# Nanobody design against a Pectobacteriaceae filamentous hemagglutinin family protein

The target is a filamentous hemagglutinin family protein from Pectobacteriaceae.

Target sequence: MVSPNRSTLAGYLEVGGKQASVMVANPYGITCDGCGFINTPQVTLTAGKPQFDAQGKLNGIEVKRGDITLTGQGLDASNSDYLSLISRTAQIKAGLNANDVQVVLGANQIDADGKITA

Starting nanobody (VHH), numbered sequentially along the chain: QVQLVESGGGLVQAGGSLRLSCGASGTTSGSLYSGWYRQASGKQRELVASITLVGTTEYADSVKGRFTISRDNAKNTVYLQMNSLKPEDTAVYYCKALMQRDFIWRFYWGQGTQVTVSS

Co-folded model of the target and the binder:
């Protein structure tokens, strides 16, 4: 029996040096329990499968079953300008501290800009 | 378009109570996450209380035991019961909610309601 593992994010992810946007992707799901982000103007958490073109550039995200769960100590994106959550479902059971947020739910094909295309 | 509208603010004596309401229009969506914030003159806006769809609540230390956030999903309304009010609670109170429009969930803010607590 082999079951892919969800990602559990706890603690802060900090981009050293010049700020950079971050994507965390796991098509089997993401749990945030006291997760946070520093020096990251845009943060994307996705329970979808990122798709890349031949040059390695993000081309889209395919979302099927994965969820994003915020629990315990919650999610702190207060130091980021924008937070995007992209998954089949979301369970917000704890605090969501963010300046600006977009949540896209459902079994969708998402383009590189976060727009539903299928 | 989604609009959040606060009501229930006003002038009250110290030790008194007020109940704030936050209603939503322009959507049939409920809220996945709602909160009350306040901004006193010359200060930054601060979280007062928050509530999730499943009922998990958080409170600022300064209001614990005195304020209670609740929600009525049928009316798409969030409340803040404010008891044992102090002059330090004087502020504009804003509601914030994670609501859906055009299949995307975003934060929306109300315009605010003034609460003034006299000594």
């Amino acid at each position: 029996m082999v079951s892919p593992n969800r990602s559990t994010l706890a603690g802060y992810l900090e981009v050293g040096g010049k700020q950079a946007s971050v994507m965390v992707a796991n098509p089997y799901g993401i749990t945030c329990d006291g997760c946070g982000f520093i020096n990251t103007p845009q943060v994307t958490l996705t329970a979808g499968k990122p798709q890349f073109d031949a040059q390695g550039k993000l081309n889209g995200i395919e979302v099927k079953r994965g969820d994003i769960t915020l629990t315990g100590q919650g999610l702190d994106a207060s130091n980021s300008d924008y937070l995007s959550l992209i998954s089949r479902t979301a369970q917000i059971k704890a605090g969501l501290n963010a300046n600006d947020v977009q949540v896209v739910l459902g079994a969708n094909q998402i383009d590189a800009d976060g727009k539903i295309t299928a | 378009q989604v609009q959040l509208v606060e009501s229930g603010g006003g002038l009250v004596q110290a030790g008194g109570s007020l109940r704030l309401s936050c209603g939503a229009s322009g959507t049939t969506s409920g809220s996945l996450y709602s909160g009350w914030y306040r901004q006193a003159s010359g200060k930054q806006r601060e979280l007062v209380a928050s509530i999730t769809l499943v009922g998990t609540t958080e409170y600022a230390d300064s209001v614990k035991g005195r304020f209670t956030i609740s929600r009525d999903n049928a009316k798409n309304t969030v409340y803040l019961q404010m008891n044992s009010l102090k002059p330090e609670d004087t502020a504009v109170y804003y509601c914030k909610a994670l609501m859906q429009r055009d299949f995307i969930w975003r934060f929306y803010w109300g315009q605010g309601t003034q609460v003034t607590v006299s000594s």

All structures and binding effects here are computational predictions, and none comes from an experiment.

Round 1. Carrying the replacement of leucine 32 by tryptophan, the binder is predicted to attach to the target much less firmly. In the starting design, which serves as the template, Leu32 of CDR1 rests against target Ile92. The variant has no reliable modelled placement, possibly because the indole is too bulky for the space leucine fills. The template is unchanged.

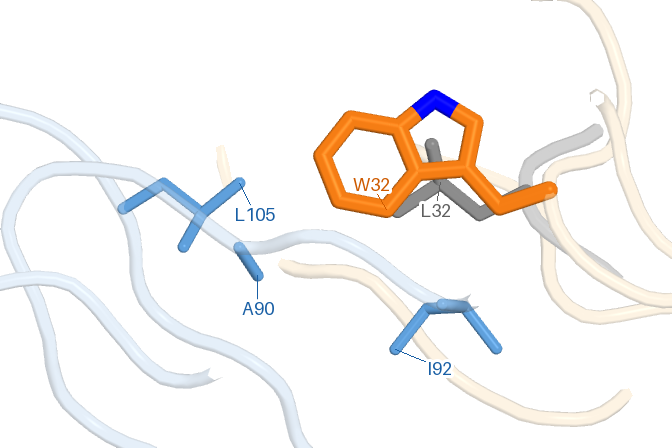
Leucine 32 to tryptophan, with the old side chain in gray, the new one in orange, and target Ala90, Ile92 and Leu105 in blue. In every panel, a dashed line is a polar contact in that particular model; the discussion ignores those that don't recur across predictions.

Round 2. Changing threonine 52 to serine greatly weakens predicted binding. Thr52 of CDR2 lies against target Ile92, Lys93 and Ala94, whereas the serine variant yields no convincing complex. Serine keeps the hydroxyl but lacks the methyl group, which suggests that threonine's small branched shape matters here. Thr52 stays.

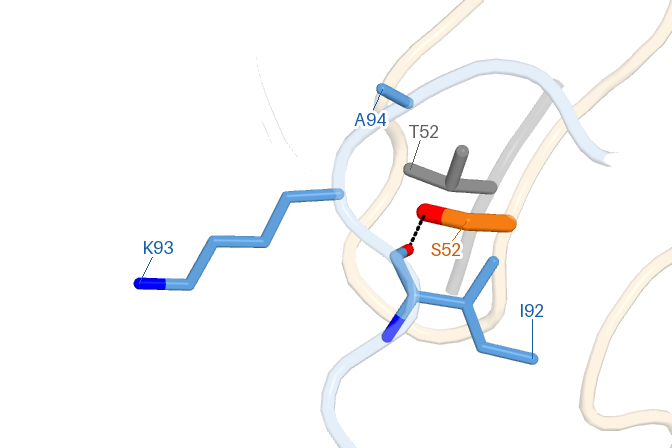
Threonine 52 to serine, beside target Ile92, Lys93 and Ala94.

Round 3. If tryptophan 105 is changed to isoleucine, the binder is expected to bind far less strongly. Trp105 of CDR3 makes a backbone-to-backbone hydrogen bond with target Val103 and covers Val103 and Leu105 on that strand. With isoleucine, the binder's position becomes uncertain. A broad ring may be needed to support the backbone pairing, and the template keeps Trp105.

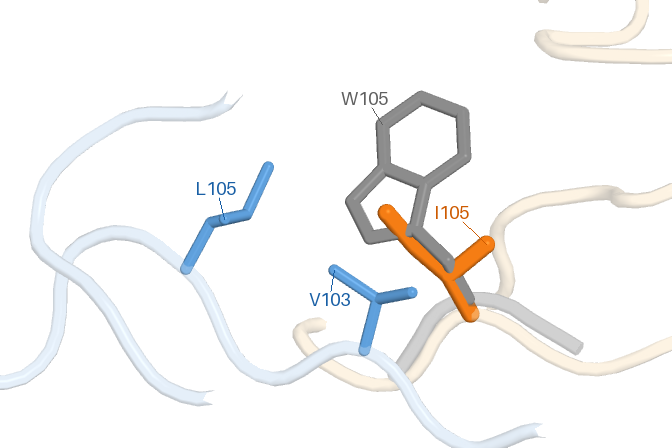
Tryptophan 105 to isoleucine, beside target Val103 and Leu105.

Round 4. In the tyrosine 33 to alanine variant, predicted recognition of the target is much poorer. Tyr33 of CDR1 spans target Ile92, Gly95 and Leu96, where a strand runs into a loop. Alanine probably leaves this nonpolar patch uncovered, and no dependable binding arrangement emerges. The replacement is dropped.

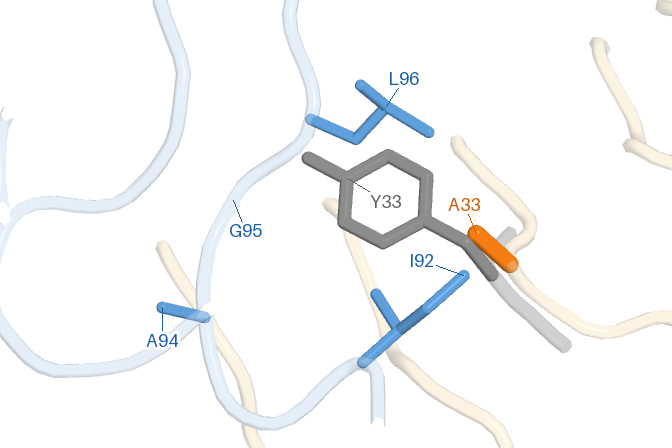
Tyrosine 33 to alanine, with target Ile92, Ala94, Gly95 and Leu96.

Round 5. With phenylalanine 107 changed to arginine, the binder is predicted to attach far less firmly. Phe107 of CDR3 sits on target Leu96 and Val101, and the variant cannot be placed with confidence. A charged group is probably a poor partner for these hydrophobic side chains. The starting design remains the template.

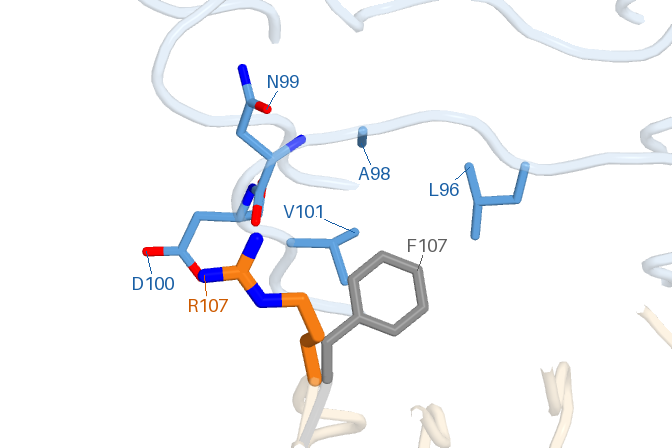
Phenylalanine 107 to arginine, laid onto the earlier design's pose, with target Leu96, Ala98, Asn99, Asp100 and Val101.

Round 6. Changing isoleucine 104 to valine together with phenylalanine 107 to tryptophan strengthens predicted binding. In CDR3, the binder's Val104 touches target Gln102 as isoleucine did. Trp107 keeps the contacts with target Leu96 and Val101, reaches Asp100 and forms a hydrogen bond to the Ala98 backbone, which a phenylalanine ring cannot do. Elsewhere, binder Phe103 gains a backbone hydrogen bond with target Leu105, while binder Tyr33 loses touch with target Ile92. Neither replacement can be credited alone, and both enter the template.

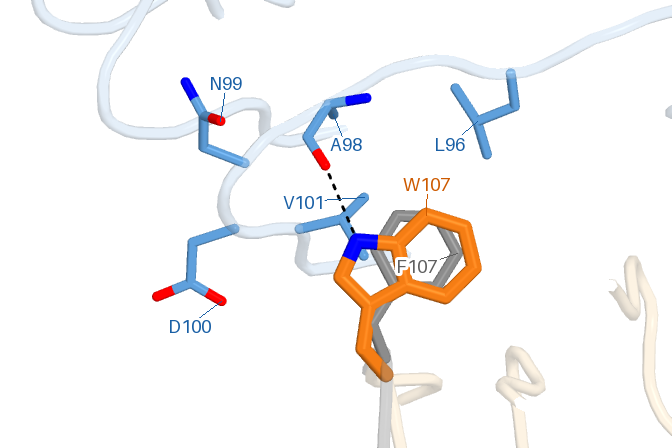
Phenylalanine 107 to tryptophan, with target Leu96, Ala98, Asn99, Asp100 and Val101.

Round 7. If valine 54 is changed to aspartate, the binder is expected to bind more strongly. Val54 of CDR2 leans on target Lys93, while Asp54 only grazes Ile92 and Lys93. Binder Tyr33 regains target Ile92, and the binder's Val104 meets the target's Val104. Binder Thr56 loses its packing and hydrogen bond with target Lys93, and the backbone bond between binder Phe103 and target Leu105 also goes. A carboxylate may suit a spot near lysine, although no salt bridge is modelled. Asp54 joins the template.

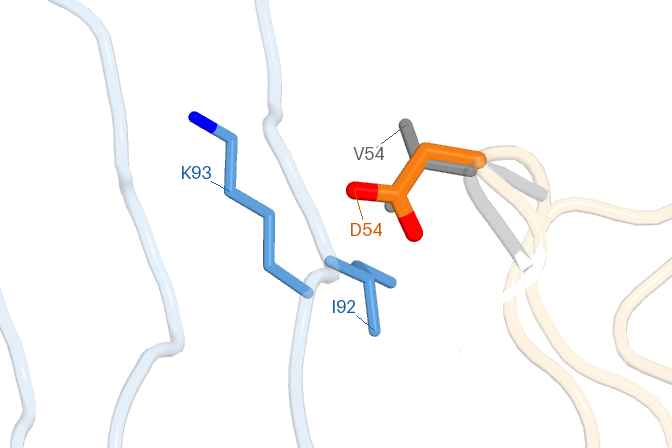
Valine 54 to aspartate, beside target Ile92 and Lys93.

Round 8. In the variant that returns tryptophan 107 to phenylalanine, predicted recognition is about the same. Phenylalanine gives up the hydrogen bond to target Ala98 and the contact with Asp100, but lies against Leu96, Ala98 and Val101. Aromatic coverage therefore seems to matter more than the hydrogen bond, and tryptophan may not account for the gain in round 6. The template retains Trp107.

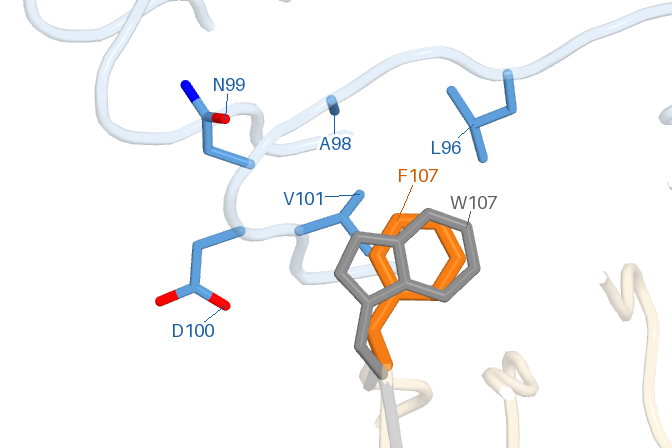
Tryptophan 107 to phenylalanine, with target Leu96, Ala98, Asn99, Asp100 and Val101.

Round 9. Carrying the change of phenylalanine 103 to arginine, the binder is predicted to attach more firmly. Phe103 of CDR3 makes only glancing contact with target Val103 and Ile116. Arg103 forms a hydrogen bond with target Asn108 and settles against Ile116. Arginine plausibly suits this mixed surface because its long stem can pack while its tip donates hydrogen bonds. This variant becomes the template.

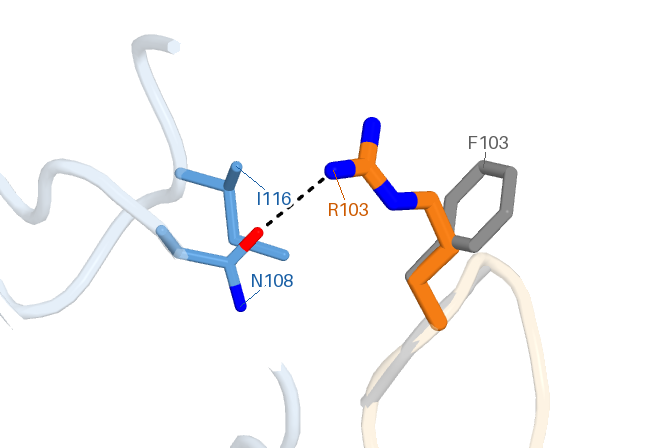
Phenylalanine 103 to arginine, beside target Asn108 and Ile116.

Round 10. Changing glycine 30 to proline leaves predicted binding roughly as it is. Neither residue at this CDR1 position makes a lasting contact with the target. Proline restricts the backbone much more than glycine does, but any stiffening of the loop brings no evident benefit. Gly30 is kept.

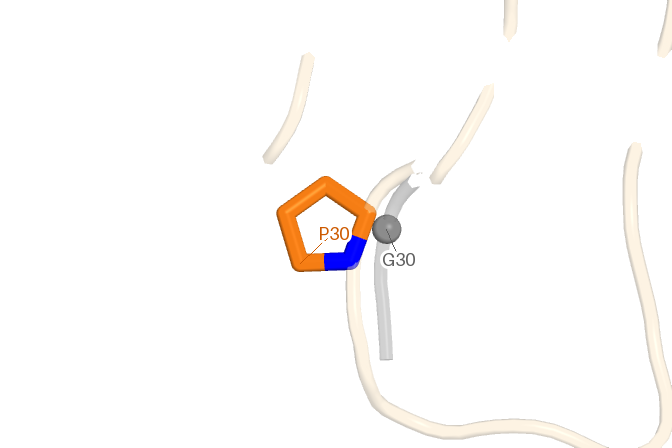
Glycine 30 to proline, with no target residue near enough to be drawn.

Round 11. If aspartate 54 is changed to phenylalanine, the binder is expected to bind less strongly. Where aspartate only brushes the target, the ring presses against its Gln91, Ile92 and Lys93. Binder Thr56 recovers its hydrogen bond to the backbone of target Lys93, but binder Tyr33 loses target Ile92. The added contacts may not repay the loss of the negative charge or the disturbance to Tyr33. Asp54 stays.

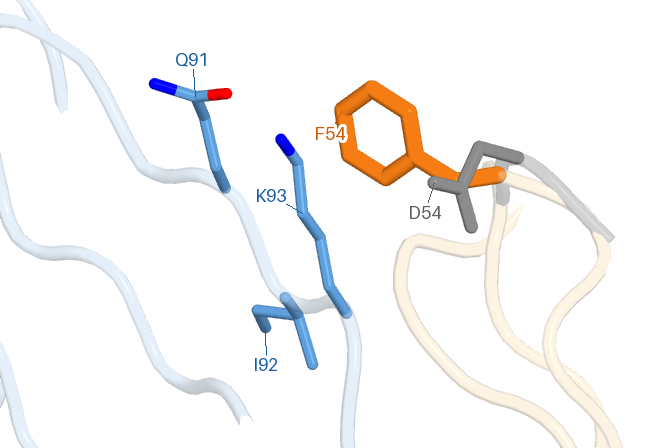
Aspartate 54 to phenylalanine, with target Gln91, Ile92 and Lys93.

Round 12. In the variant combining threonine 52 to arginine with aspartate 54 to isoleucine, predicted recognition is far poorer. In the template, Thr52 fits against target Ile92, Lys93 and Ala94, with Asp54 at the fringe of that patch. The variant has no well-defined bound position. Arginine may crowd the site, and the pair makes CDR2 more positive near target Lys93, but their effects cannot be separated. Neither is kept.

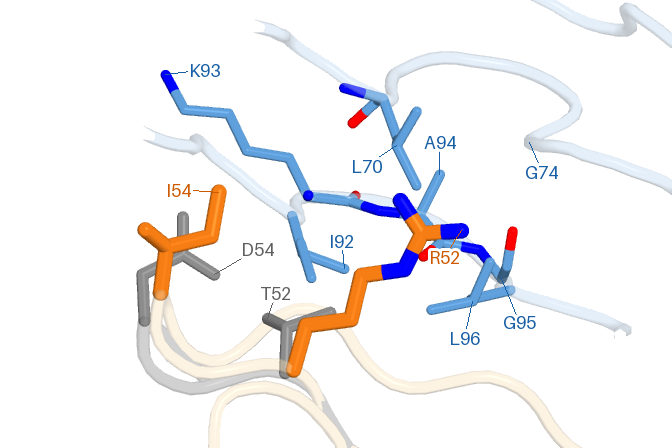
Threonine 52 to arginine and aspartate 54 to isoleucine, laid onto the earlier design's pose, with target Leu70, Gly74 and Ile92 through Leu96.

Round 13. With glutamate 58 changed to threonine and tryptophan 107 to isoleucine, the binder is predicted to attach much less firmly. Glu58 of CDR2 hardly reaches target Gly95, whereas Trp107 engages target Leu96, Ala98, Asp100 and Val101. No trustworthy complex is obtained for the variant. Loss of the aromatic ring is the likelier cause, in line with round 5, though an effect from position 58 is not excluded. Both replacements are discarded.

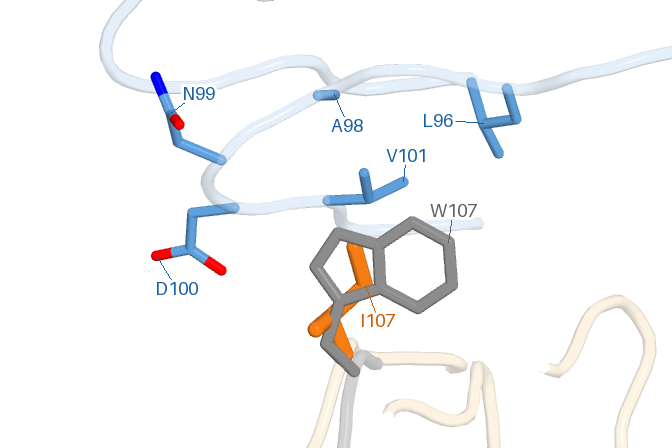
Tryptophan 107 to isoleucine, with target Leu96, Ala98, Asn99, Asp100 and Val101.

Round 14. Changing tryptophan 105 to tyrosine leaves computed binding about where it is. Tyrosine preserves both the backbone hydrogen bond with target Val103 and the packing against target Val103 and Leu105. Set beside the isoleucine of round 3, this suggests that the position needs an aromatic ring but accepts more than one kind. The template continues with Trp105.

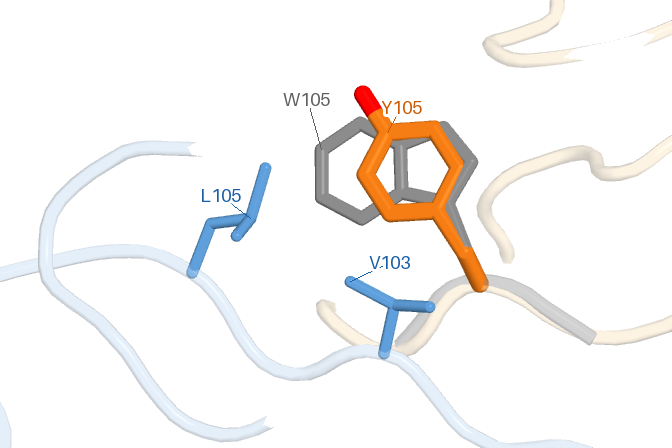
Tryptophan 105 to tyrosine, beside target Val103 and Leu105.

Round 15. If tyrosine 33 is changed to phenylalanine, the binder is expected to bind less strongly. The ring still meets target Ile92 and Gly95, but no longer Leu96. Since only the hydroxyl is removed, that group appears to extend the side chain's reach or help position the ring. Tyr33 is retained.

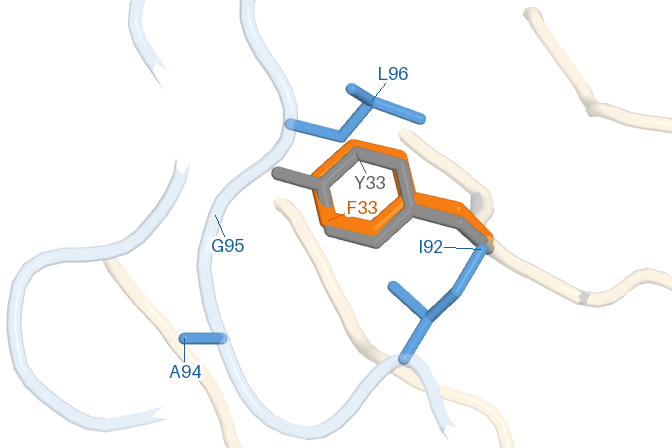
Tyrosine 33 to phenylalanine, with target Ile92, Ala94, Gly95 and Leu96.

Round 16. In the leucine 98 to methionine variant, predicted recognition is much poorer. Leu98 of CDR3 rests on target Val103. Methionine keeps that contact and adds target Ile92, while binder Tyr33 loses target Leu96. The longer, more flexible chain may unsettle neighbouring packing, although the contacts alone do not explain so large a drop. Leu98 stays.

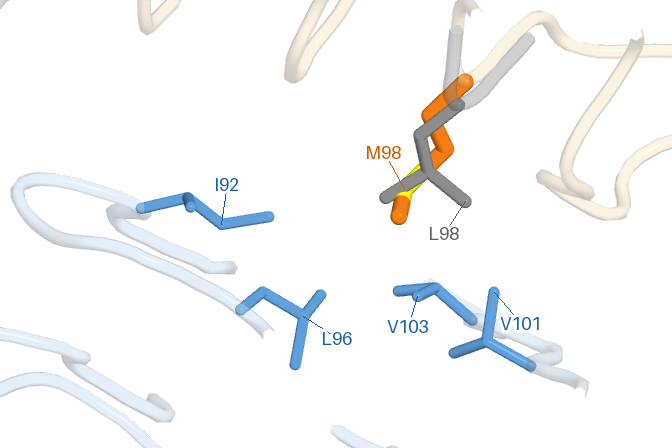
Leucine 98 to methionine, with target Ile92, Leu96, Val101 and Val103.

The best design overall is the template from round 9. It carries valine 54 to aspartate, phenylalanine 103 to arginine, isoleucine 104 to valine and phenylalanine 107 to tryptophan. It is predicted to bind far better than the starting nanobody, and its interface is modelled with confidence.

Final sequence: QVQLVESGGGLVQAGGSLRLSCGASGTTSGSLYSGWYRQASGKQRELVASITLDGTTEYADSVKGRFTISRDNAKNTVYLQMNSLKPEDTAVYYCKALMQRDRVWRWYWGQGTQVTVSS

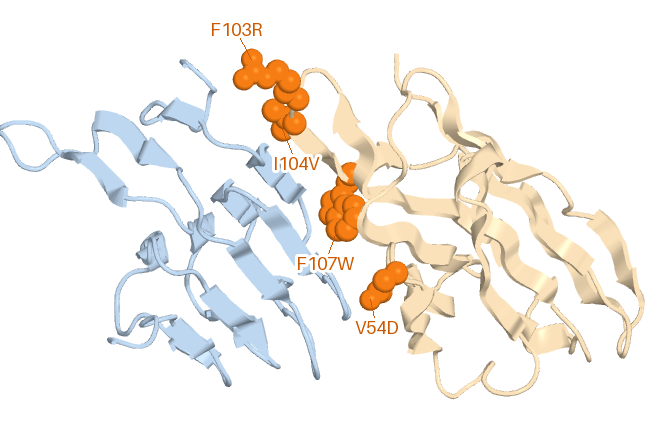
The whole final complex, with the target in pale blue, the binder in pale orange and the side chains that differ from the start as orange spheres.

The predictions favor a binder that covers the target's hydrophobic Ile92, Leu96, Val101, Val103 and Leu105 and pairs its CDR3 backbone with target Val103. Three aromatic binder positions carry much of this interface: tyrosine at 33, tryptophan or tyrosine at 105, and tryptophan or phenylalanine at 107. Alongside them, the preferred binder side chains are compact and branched, with leucine at 32 and 98 and threonine at 52.

At two other binder positions the predictions prefer charge to a hydrophobic group: aspartate at 54, near target Lys93, and arginine at 103, reaching target Asn108 and Ile116. Valine at binder position 104 fits against target Gln102 and Val104, though its own contribution is not isolated.

The predictions argue against removing the binder's rings at 33, 105 or 107, trimming the Tyr33 hydroxyl or the Thr52 methyl, and placing large aromatics at 32 or 54. Extra contact is not enough to justify a replacement: Phe54 and Met98 each touch more of the target, yet each costs binder Tyr33 a contact and lowers predicted binding.